The target is a transcriptional regulator from Campylobacterales, or possibly one domain of it. The site spans its N-terminal loop, a short helical stretch just after that, and one face of a helix later in the chain. The binder was a 126-residue nanobody.

Target sequence: MGNNLSKRDIAGILNIDTKTLYNWKKNKPELYRIVMLGFKFNELLKQAQNNLDELQQIAKENQNFRLK

Starting nanobody: QVQLVESGGGLVQPGGSLRLSCAASGSSLSNYDMGWYRQAPGKQRELVAHINNYGRTNYADSVKGRFTISRDNAKNTVYLQMNSLKPEDTAVYYCNEIYEFIFFGGGRVYYSYGSWGQGTQVTVSS

Folding the sequences together gives this model.
């Protein structure tokens, strides 16, 4: 499960005040959409990293497996 | 509004150990990345440990192998186990909500975005 960020969280991460983010949502909806998609994409990358770590751990646990 | 309270600091001799706690109230930490930071006198606050919501951890090079971050979501608490403490570890330690951004080259940037607590003083001195 990815991070569940509020508008305040997002504004803090972007180093802007919340009024600026709210203004983008109302008056620059394409900019707002792109920004929110960027956060979503980053969450998917974090999930992919976790999945890769799990697969690598499984591979590591089977390093001593030998076929006869 | 989440409130974070750090505890567990104190005076310890070089080579000693301490376990710091970061207790949250007002909201669950289970969906957030958490970080431990420290600030020594006259220095900028620096990230020393990060744990994501999947349990993956990252550490500053200066503490790697000595410090361990962990979380207990049932207790809504994050911990920092500090072993083999050195005088250079003397600082006020803070926890905070953190966001990890992954660059295409695999580099990572960490943003703190919650409110800072009072911190807990760790002093390593003989």
């Amino acid at each position: 499960m990815g991070n569940n960020l509020s508008k305040r969280d997002i504004a803090g991460i972007l180093n802007i005040d919340t009024k600026t983010l709210y203004n983008w949502k109302k008056n620059k909806p394409e900019l707002y959409r792109i920004v929110m998609l960027g956060f979503k994409f980053n969450e998917l990358l974090k999930q992919a990293q976790n999945n890769l770590d799990e697969l690598q751990q499984i591979a590591k646990e089977n390093q001593n497996f030998r076929l006869k | 509004q989440v409130q974070l309270v750090e505890s567990g600091g104190g005076l310890v001799q070089p080579g000693g150990s301490l376990r710091l706690s970061c207790a949250a109230s007002g909201s669950s930490l289970s969906n957030y990345d958490m970080g431990w930071y420290r600030q020594a006198p006259g220095k900028q606050r620096e990230l020393v440990a990060h744990i994501n919501n999947y349990g993956r951890t990252n550490y500053a090079d200066s503490v790697k192998g000595r410090f361990t971050i962990s979380r207990d979501n049932a207790k809504n608490t994050v911990y920092l186990q500090m072993n083999s403490l050195k005088p250079e570890d003397t600082a006020v330690y803070y926890c905070n909500e953190i966001y990890e951004f992954i660059f295409f080259g695999g580099g990572r940037v960490y943003y703190s975005y919650g409110s800072w607590g009072q911190g807990t003083q760790v002093t390593v001195s003989s």

All structures and outcomes here were computed, and none was measured. Residues are numbered sequentially along each chain, without an antibody numbering scheme, and every edit was made in the binder.

In the starting model, the binder's CDR1 loop reached target N3 and K46, while CDR2 met target M1 and the later helix from Q47 to D53. CDR3 lay across both helical stretches, including target D9, I13 and F39 to L45.

## Mutant 1: Y111→R

The predicted effect of Y111→R in CDR3 was better binding than the starting design. The tyrosine had made no steady contact, whereas arginine lay against target I13 and N15, and binder Y113 picked up target G12. Arginine's long stem and polar tip may suit a hydrophobic residue with a polar neighbour. This became the best design so far.

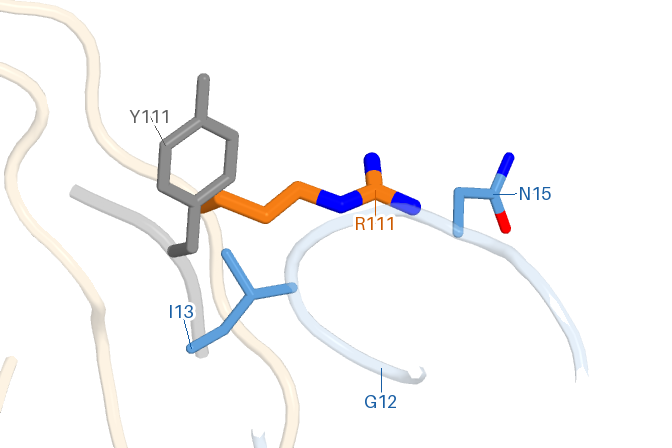
Y111→R near target G12, I13 and N15, with the old side chain gray, the new one orange and target residues blue. Dashes in these pictures mark polar contacts in a single prediction; the text counts only contacts that most of the models share.

## Mutant 2: N31→F, Y32→N, R56→V, F101→L

Judged against the best design so far, N31→F, Y32→N, R56→V and F101→L weakened predicted binding. In CDR2, valine could not keep R56's salt bridge to target D53. Binder positions 31 and 101 lost their packing on target N4 and I13 respectively, and position 32 stayed marginal. Any of these losses could have contributed, and the set was dropped.

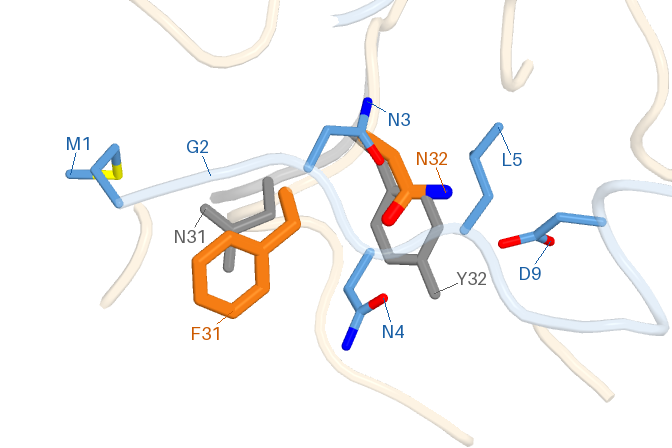
N31→F and Y32→N beside target M1 to L5 and D9.

## Mutant 3: R108→Y, Y113→R

When R108→Y and Y113→R went into CDR3, predicted affinity fell sharply. The binder no longer had a reliable modelled position. R108 had only grazed target Q49, while Y113 had covered target D9, G12 and I13, making the lost ring the likelier cause. Neither edit was kept.

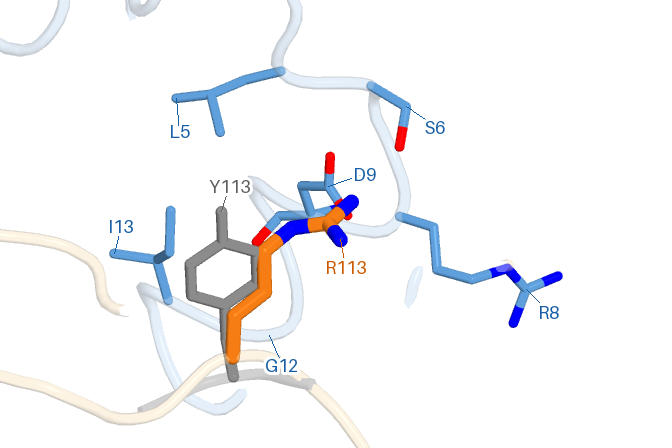
Y113→R laid onto the earlier design's pose, near target L5, R8, D9, G12 and I13.

## Mutant 4: F101→Y, I102→K

The effect of F101→Y and I102→K on predicted binding was negligible. Tyrosine left target I13, and lysine gave up both I102's backbone hydrogen bond to target N42 and its packing on L45 and K46. The contacts don't explain why this cost so little. The best design so far stood.

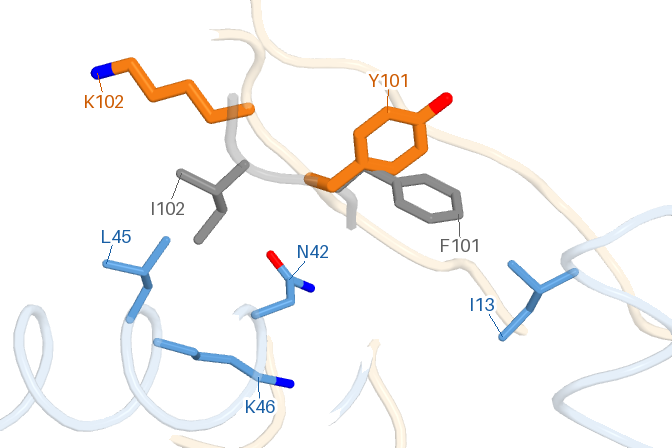
F101→Y and I102→K near target I13, N42, L45 and K46.

## Mutant 5: Y54→L, Y113→R

Compared with the best design so far, Y54→L with Y113→R gave far weaker predicted binding. The docking again became uncertain. Two rings had gone: Y54 from target K46, Q47 and N50, and Y113 from the D9 to I13 patch. Sharing this outcome with mutant 3 cast further suspicion on Y113→R, and the pair was discarded.

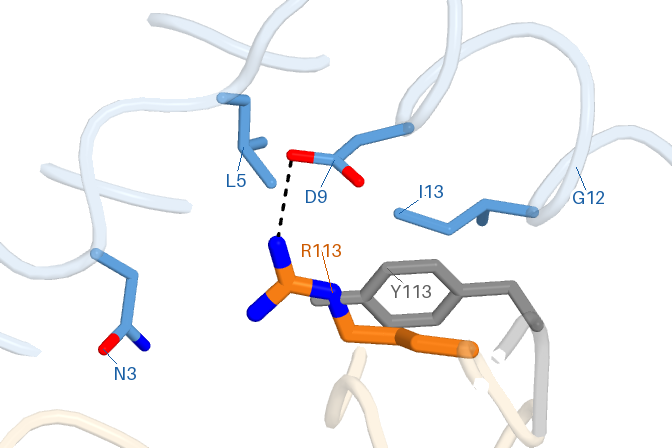
Y113→R near target N3, L5, D9, G12 and I13.

## Mutant 6: Y32→N, N52→S, N53→G, I102→V

With Y32→N, N52→S, N53→G and I102→V in the binder, predicted affinity held. Binder N32 gained a hydrogen bond to target D9, glycine lost N53's bond to target K46, and S52 had no steady partner. Valine, branched like isoleucine, preserved the contacts at 102 and added target Q49. Gains and losses may have cancelled, and nothing was carried forward.

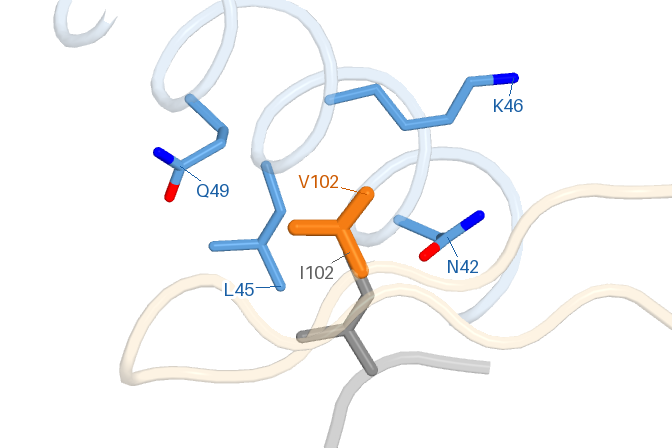
I102→V against target N42, L45, K46 and Q49.

## Mutant 7: Y32→R, N53→S

Predicted engagement of the target improved with Y32→R and N53→S. Where tyrosine had only skimmed the surface, R32 in CDR1 formed a salt bridge with target D9 and a hydrogen bond to the backbone of N4. In CDR2, the small serine traded a bond to target K46 for bonds to N3 and E43, and nestled against G2 and N3.

Binder D33, Y54 and Y99 also gained contacts with the N-terminal loop, so the pair seemed to secure that end of the site. This became the best design so far.

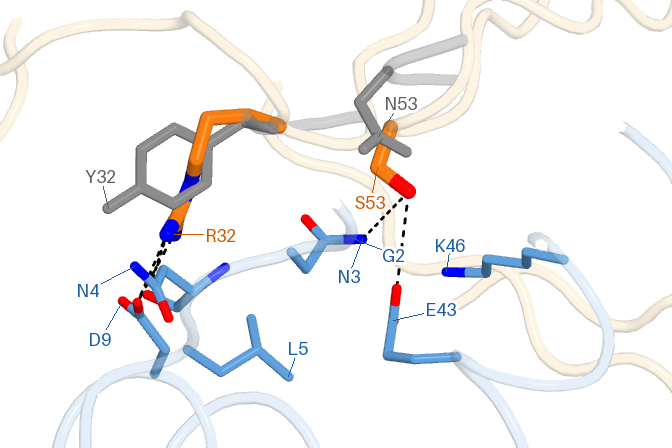
Y32→R and N53→S among target G2 to L5, D9, E43 and K46.

## Mutant 8: E100→Q, R108→Y

Set against the best design so far, E100→Q and R108→Y left predicted binding about the same. Tyrosine took over arginine's hydrogen bond to target Q49. Glutamine kept a backbone bond to target N42 but lost contact with K46. Binder N52 and S53 picked up that lysine, while binder D33 let go of target N3. The pair was not kept.

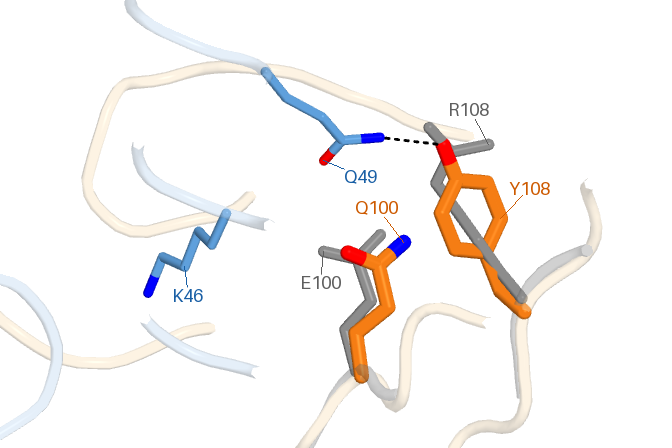
E100→Q and R108→Y near target K46 and Q49.

## Mutant 9: N31→S, Y54→N, F101→W, R111→Y

Putting in N31→S, Y54→N, F101→W and R111→Y lowered predicted affinity greatly. Binder Y54 had bridged target M1 and G2 to K46, Q47 and N50, and the shorter asparagine hardly reached the surface. Serine lost target M1, tryptophan shifted off I13 toward G38 and N42, and Y111 still touched I13. The lost bridge was one plausible cause, and all four edits were dropped.

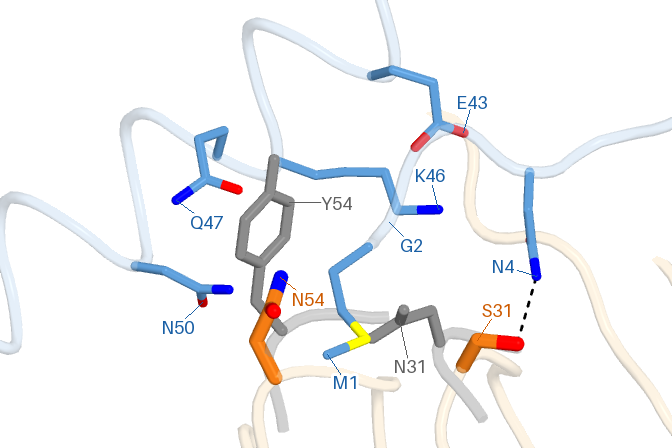
Y54→N and N31→S near target M1, G2, N4, K46, Q47 and N50.

## Mutant 10: R32→Y, N52→S

The modelled effect of R32→Y and N52→S was reduced binding. Tyrosine could hydrogen-bond to target D9, but the salt bridge and the bond to N4's backbone disappeared. Since binder N52 had only brushed target K46, the lost positive charge was the more natural explanation. R32 and N52 stayed.

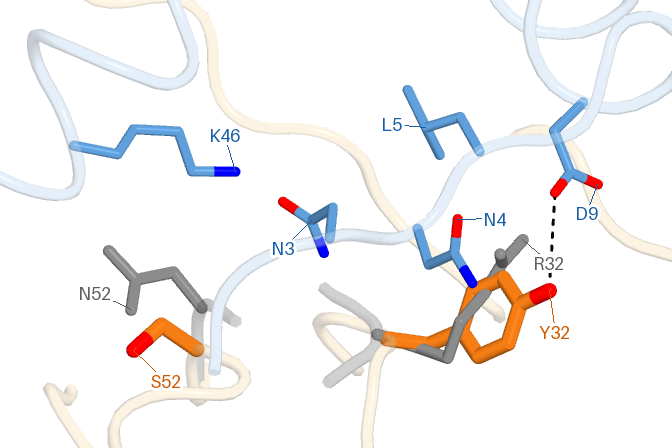
R32→Y and N52→S near target N3 to L5, D9 and K46.

## Mutant 11: E100→Q

Judged against the best design so far, E100→Q alone diminished predicted binding. As in mutant 8, position 100 lost target K46 and binder D33 lost target N3. Glutamate's negative charge may have helped hold this stretch near the lysine. The edit was set aside, though the comparison suggested that R108→Y had offset its cost in mutant 8.

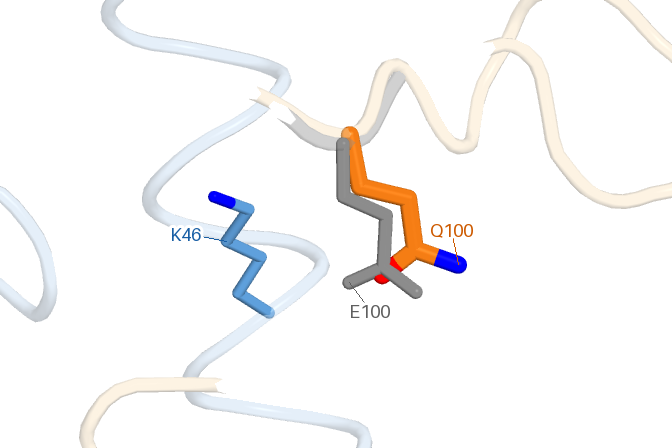
E100→Q beside target K46.

## Mutant 12: Y99→P, R111→H

When Y99→P and R111→H were introduced, predicted affinity dropped steeply. Binder Y99 had sat at the centre of the site, its ring against target N3, L5, I13 and F39, with hydrogen bonds to N42 and E43. Proline kept only I13, and it also constrains the backbone. Histidine still touched target I13 and bonded to its backbone, so proline looked the likelier cause. Both were dropped.

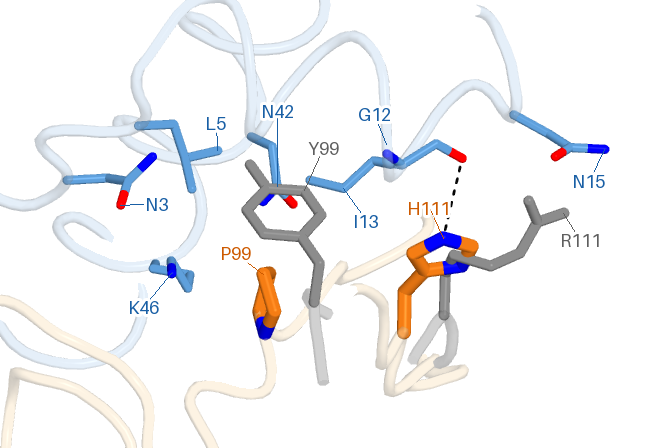
Y99→P and R111→H among target N3, L5, G12, I13, N15, N42 and K46.

## Mutant 13: Y54→L

Predicted engagement was reduced by Y54→L. Leucine still rested on target K46, Q47 and N50, but lost M1 and G2, including the hydrogen bond to G2's backbone. A hydrophobic side chain apparently served the helix, while reaching the loop as well took something longer. Y54 stayed.

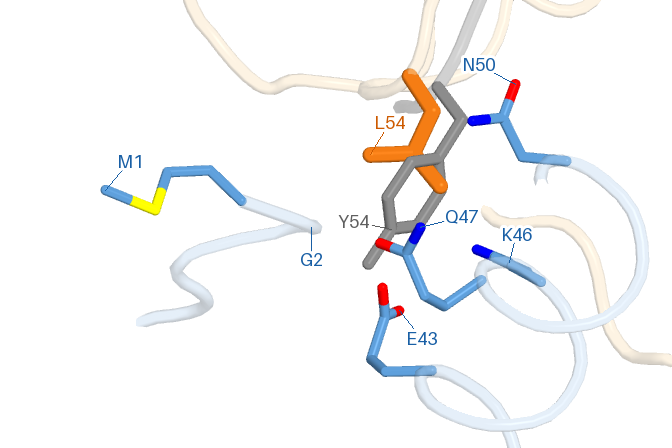
Y54→L near target M1, G2, K46, Q47 and N50.

## Mutant 14: R111→M

Relative to the best design so far, R111→M gave much weaker predicted binding. Methionine made only glancing contact with target I13, and binder S53 lost target G2. Methionine is also long and flexible, which hinted that arginine's charged tip mattered, but the small contact changes don't account for so large a drop. R111 stayed.

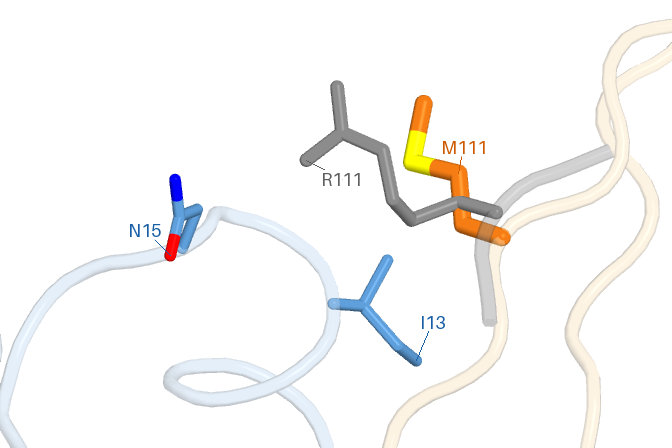
R111→M beside target I13 and N15.

## Mutant 15: N31→Y, Y54→D, R108→I, Y113→G

With N31→Y, Y54→D, R108→I and Y113→G in place, predicted affinity fell a long way. No dependable binding arrangement emerged. The edits removed the broad rings at binder positions 54 and 113 and replaced the residues contacting target M1 and Q49. Blame could not be divided among them, and none was kept.

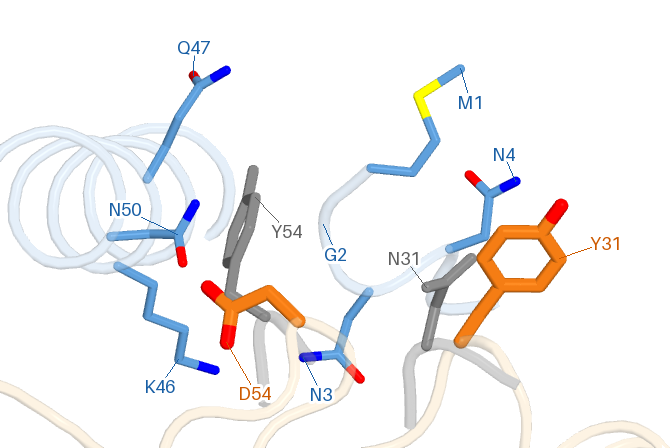
Y54→D and N31→Y laid onto the earlier design's pose, near target M1 to N4, K46, Q47 and N50.

## Mutant 16: E100→Q, F103→R, F104→E, R108→Y

The combined effect of E100→Q, F103→R, F104→E and R108→Y was improved predicted binding. This time Q100 kept backbone bonds to both target N42 and K46. Y108 lay against target Q49 as well as bonding to it, and binder I102 also reached Q49.

Only the edits at 103 and 104 separated this from mutant 8, yet neither position steadily touched the target before or after. Swapping two phenylalanines for opposite charges may have changed how CDR3 sat, though the contacts can't confirm it. This became the best design so far.

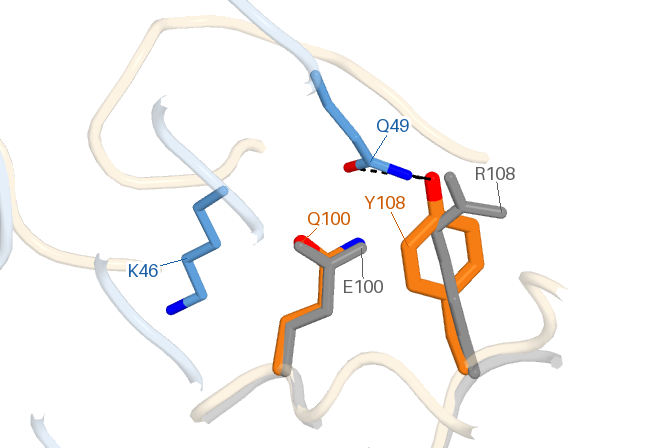
E100→Q and R108→Y beside target K46 and Q49.

## Mutant 17: N52→S, R103→F, Y108→R, S112→A

Measured against the best design so far, N52→S, R103→F, Y108→R and S112→A were predicted to bind far more weakly. R108 only grazed target Q49, and the other three new residues had no steady contact. Elsewhere, binder Y54 and Q100 lost contacts with target K46, and binder D33 lost a bond to target N3. The disturbance seemed to spread beyond the edited positions, and the set was discarded.

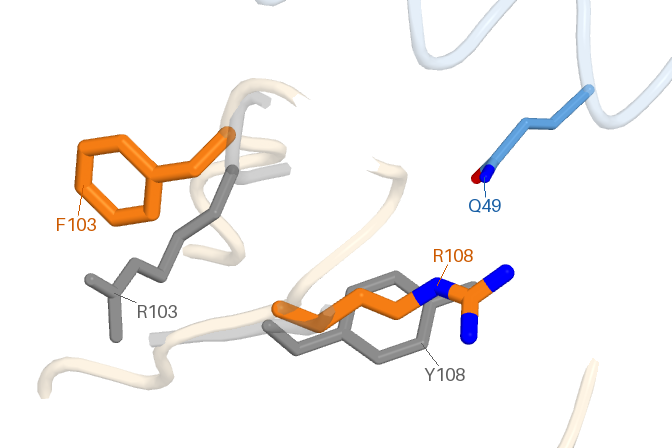
Y108→R and R103→F, shown with target Q49.

## Mutant 18: S53→D, Y99→N

When S53→D and Y99→N went in, predicted affinity plunged. The binder could not be placed with confidence. Asparagine is probably too small to fill Y99's space between target L5, I13 and F39, and aspartate put a charge where serine had fitted against target G2 and N3. Neither was kept.

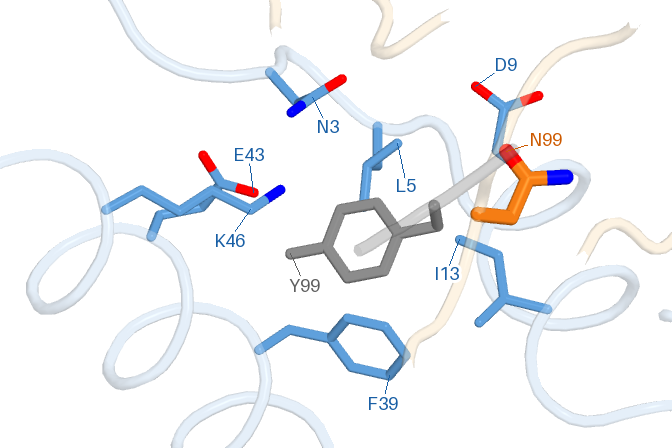
Y99→N laid onto the earlier design's pose, among target N3, L5, D9, I13, F39, E43 and K46.

## Mutant 19: Y54→F, F101→L, I102→F, Y113→I

Predicted engagement declined with Y54→F, F101→L, I102→F and Y113→I. F102 preserved its predecessor's contacts, but F54 lost target G2, L101 lost its packing on target I13 and F39, and I113 lost target G12. Binder R32's salt bridge to target D9 also went. Staying hydrophobic was apparently not enough, and the set was dropped.

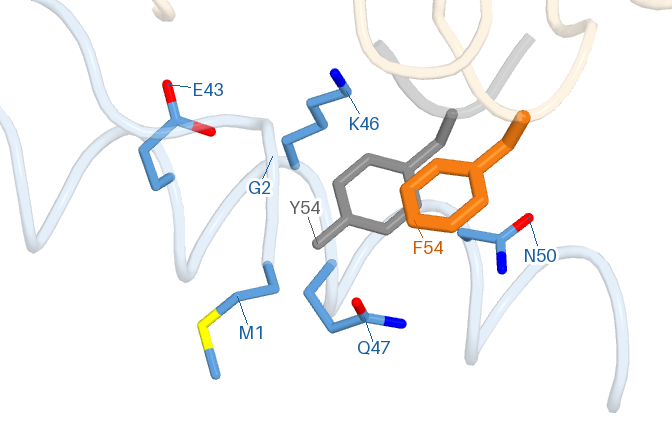
Y54→F near target M1, G2, K46, Q47 and N50.

## What the predictions favor

The best design overall was mutant 16, carrying Y32→R, N53→S, E100→Q, F103→R, F104→E, R108→Y and Y111→R. It had a confidently modelled interface and was predicted to bind far better than the start.

Final nanobody: QVQLVESGGGLVQPGGSLRLSCAASGSSLSNRDMGWYRQAPGKQRELVAHINSYGRTNYADSVKGRFTISRDNAKNTVYLQMNSLKPEDTAVYYCNEIYQFIREGGGYVYRSYGSWGQGTQVTVSS

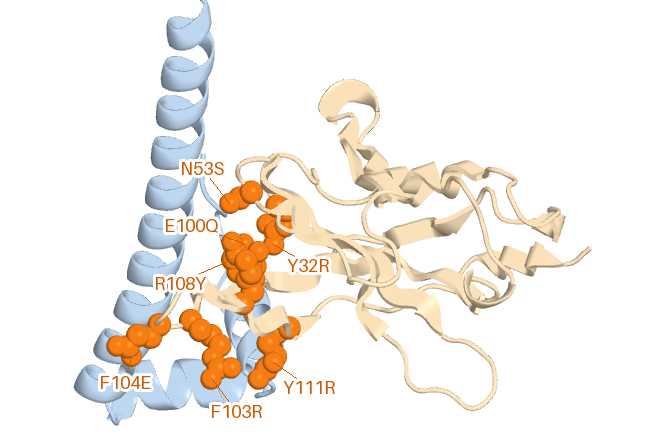
The final complex, with the target pale blue, the binder pale orange and side chains that differ from the start as orange spheres.

The predictions favor three tyrosines spread across this site. Binder Y99 fills the centre around target L5, I13 and F39, Y54 links the N-terminal loop to the later helix, and Y113 covers target D9, G12 and I13. Every mutant that replaced one fared worse, though only position 54 was tested alone.

Around them, the models favor positive charges on the binder facing the target's acids, R32 at D9 and R56 at D53, and binder D33 facing target K46. A small polar residue at 53 suits target G2 and N3, and arginine was the preferred residue at 111, beside target I13. The binder's backbone at 100 and 102 bonds to target N42, with the side chain at 102 fairly tolerant. Y108 suits target Q49, and the charged pair at 103 and 104 helped without direct contact.

The changes to avoid, on these predictions, are replacing the three tyrosines, putting methionine at 111, and removing the charge at 100 without the accompanying CDR3 edits.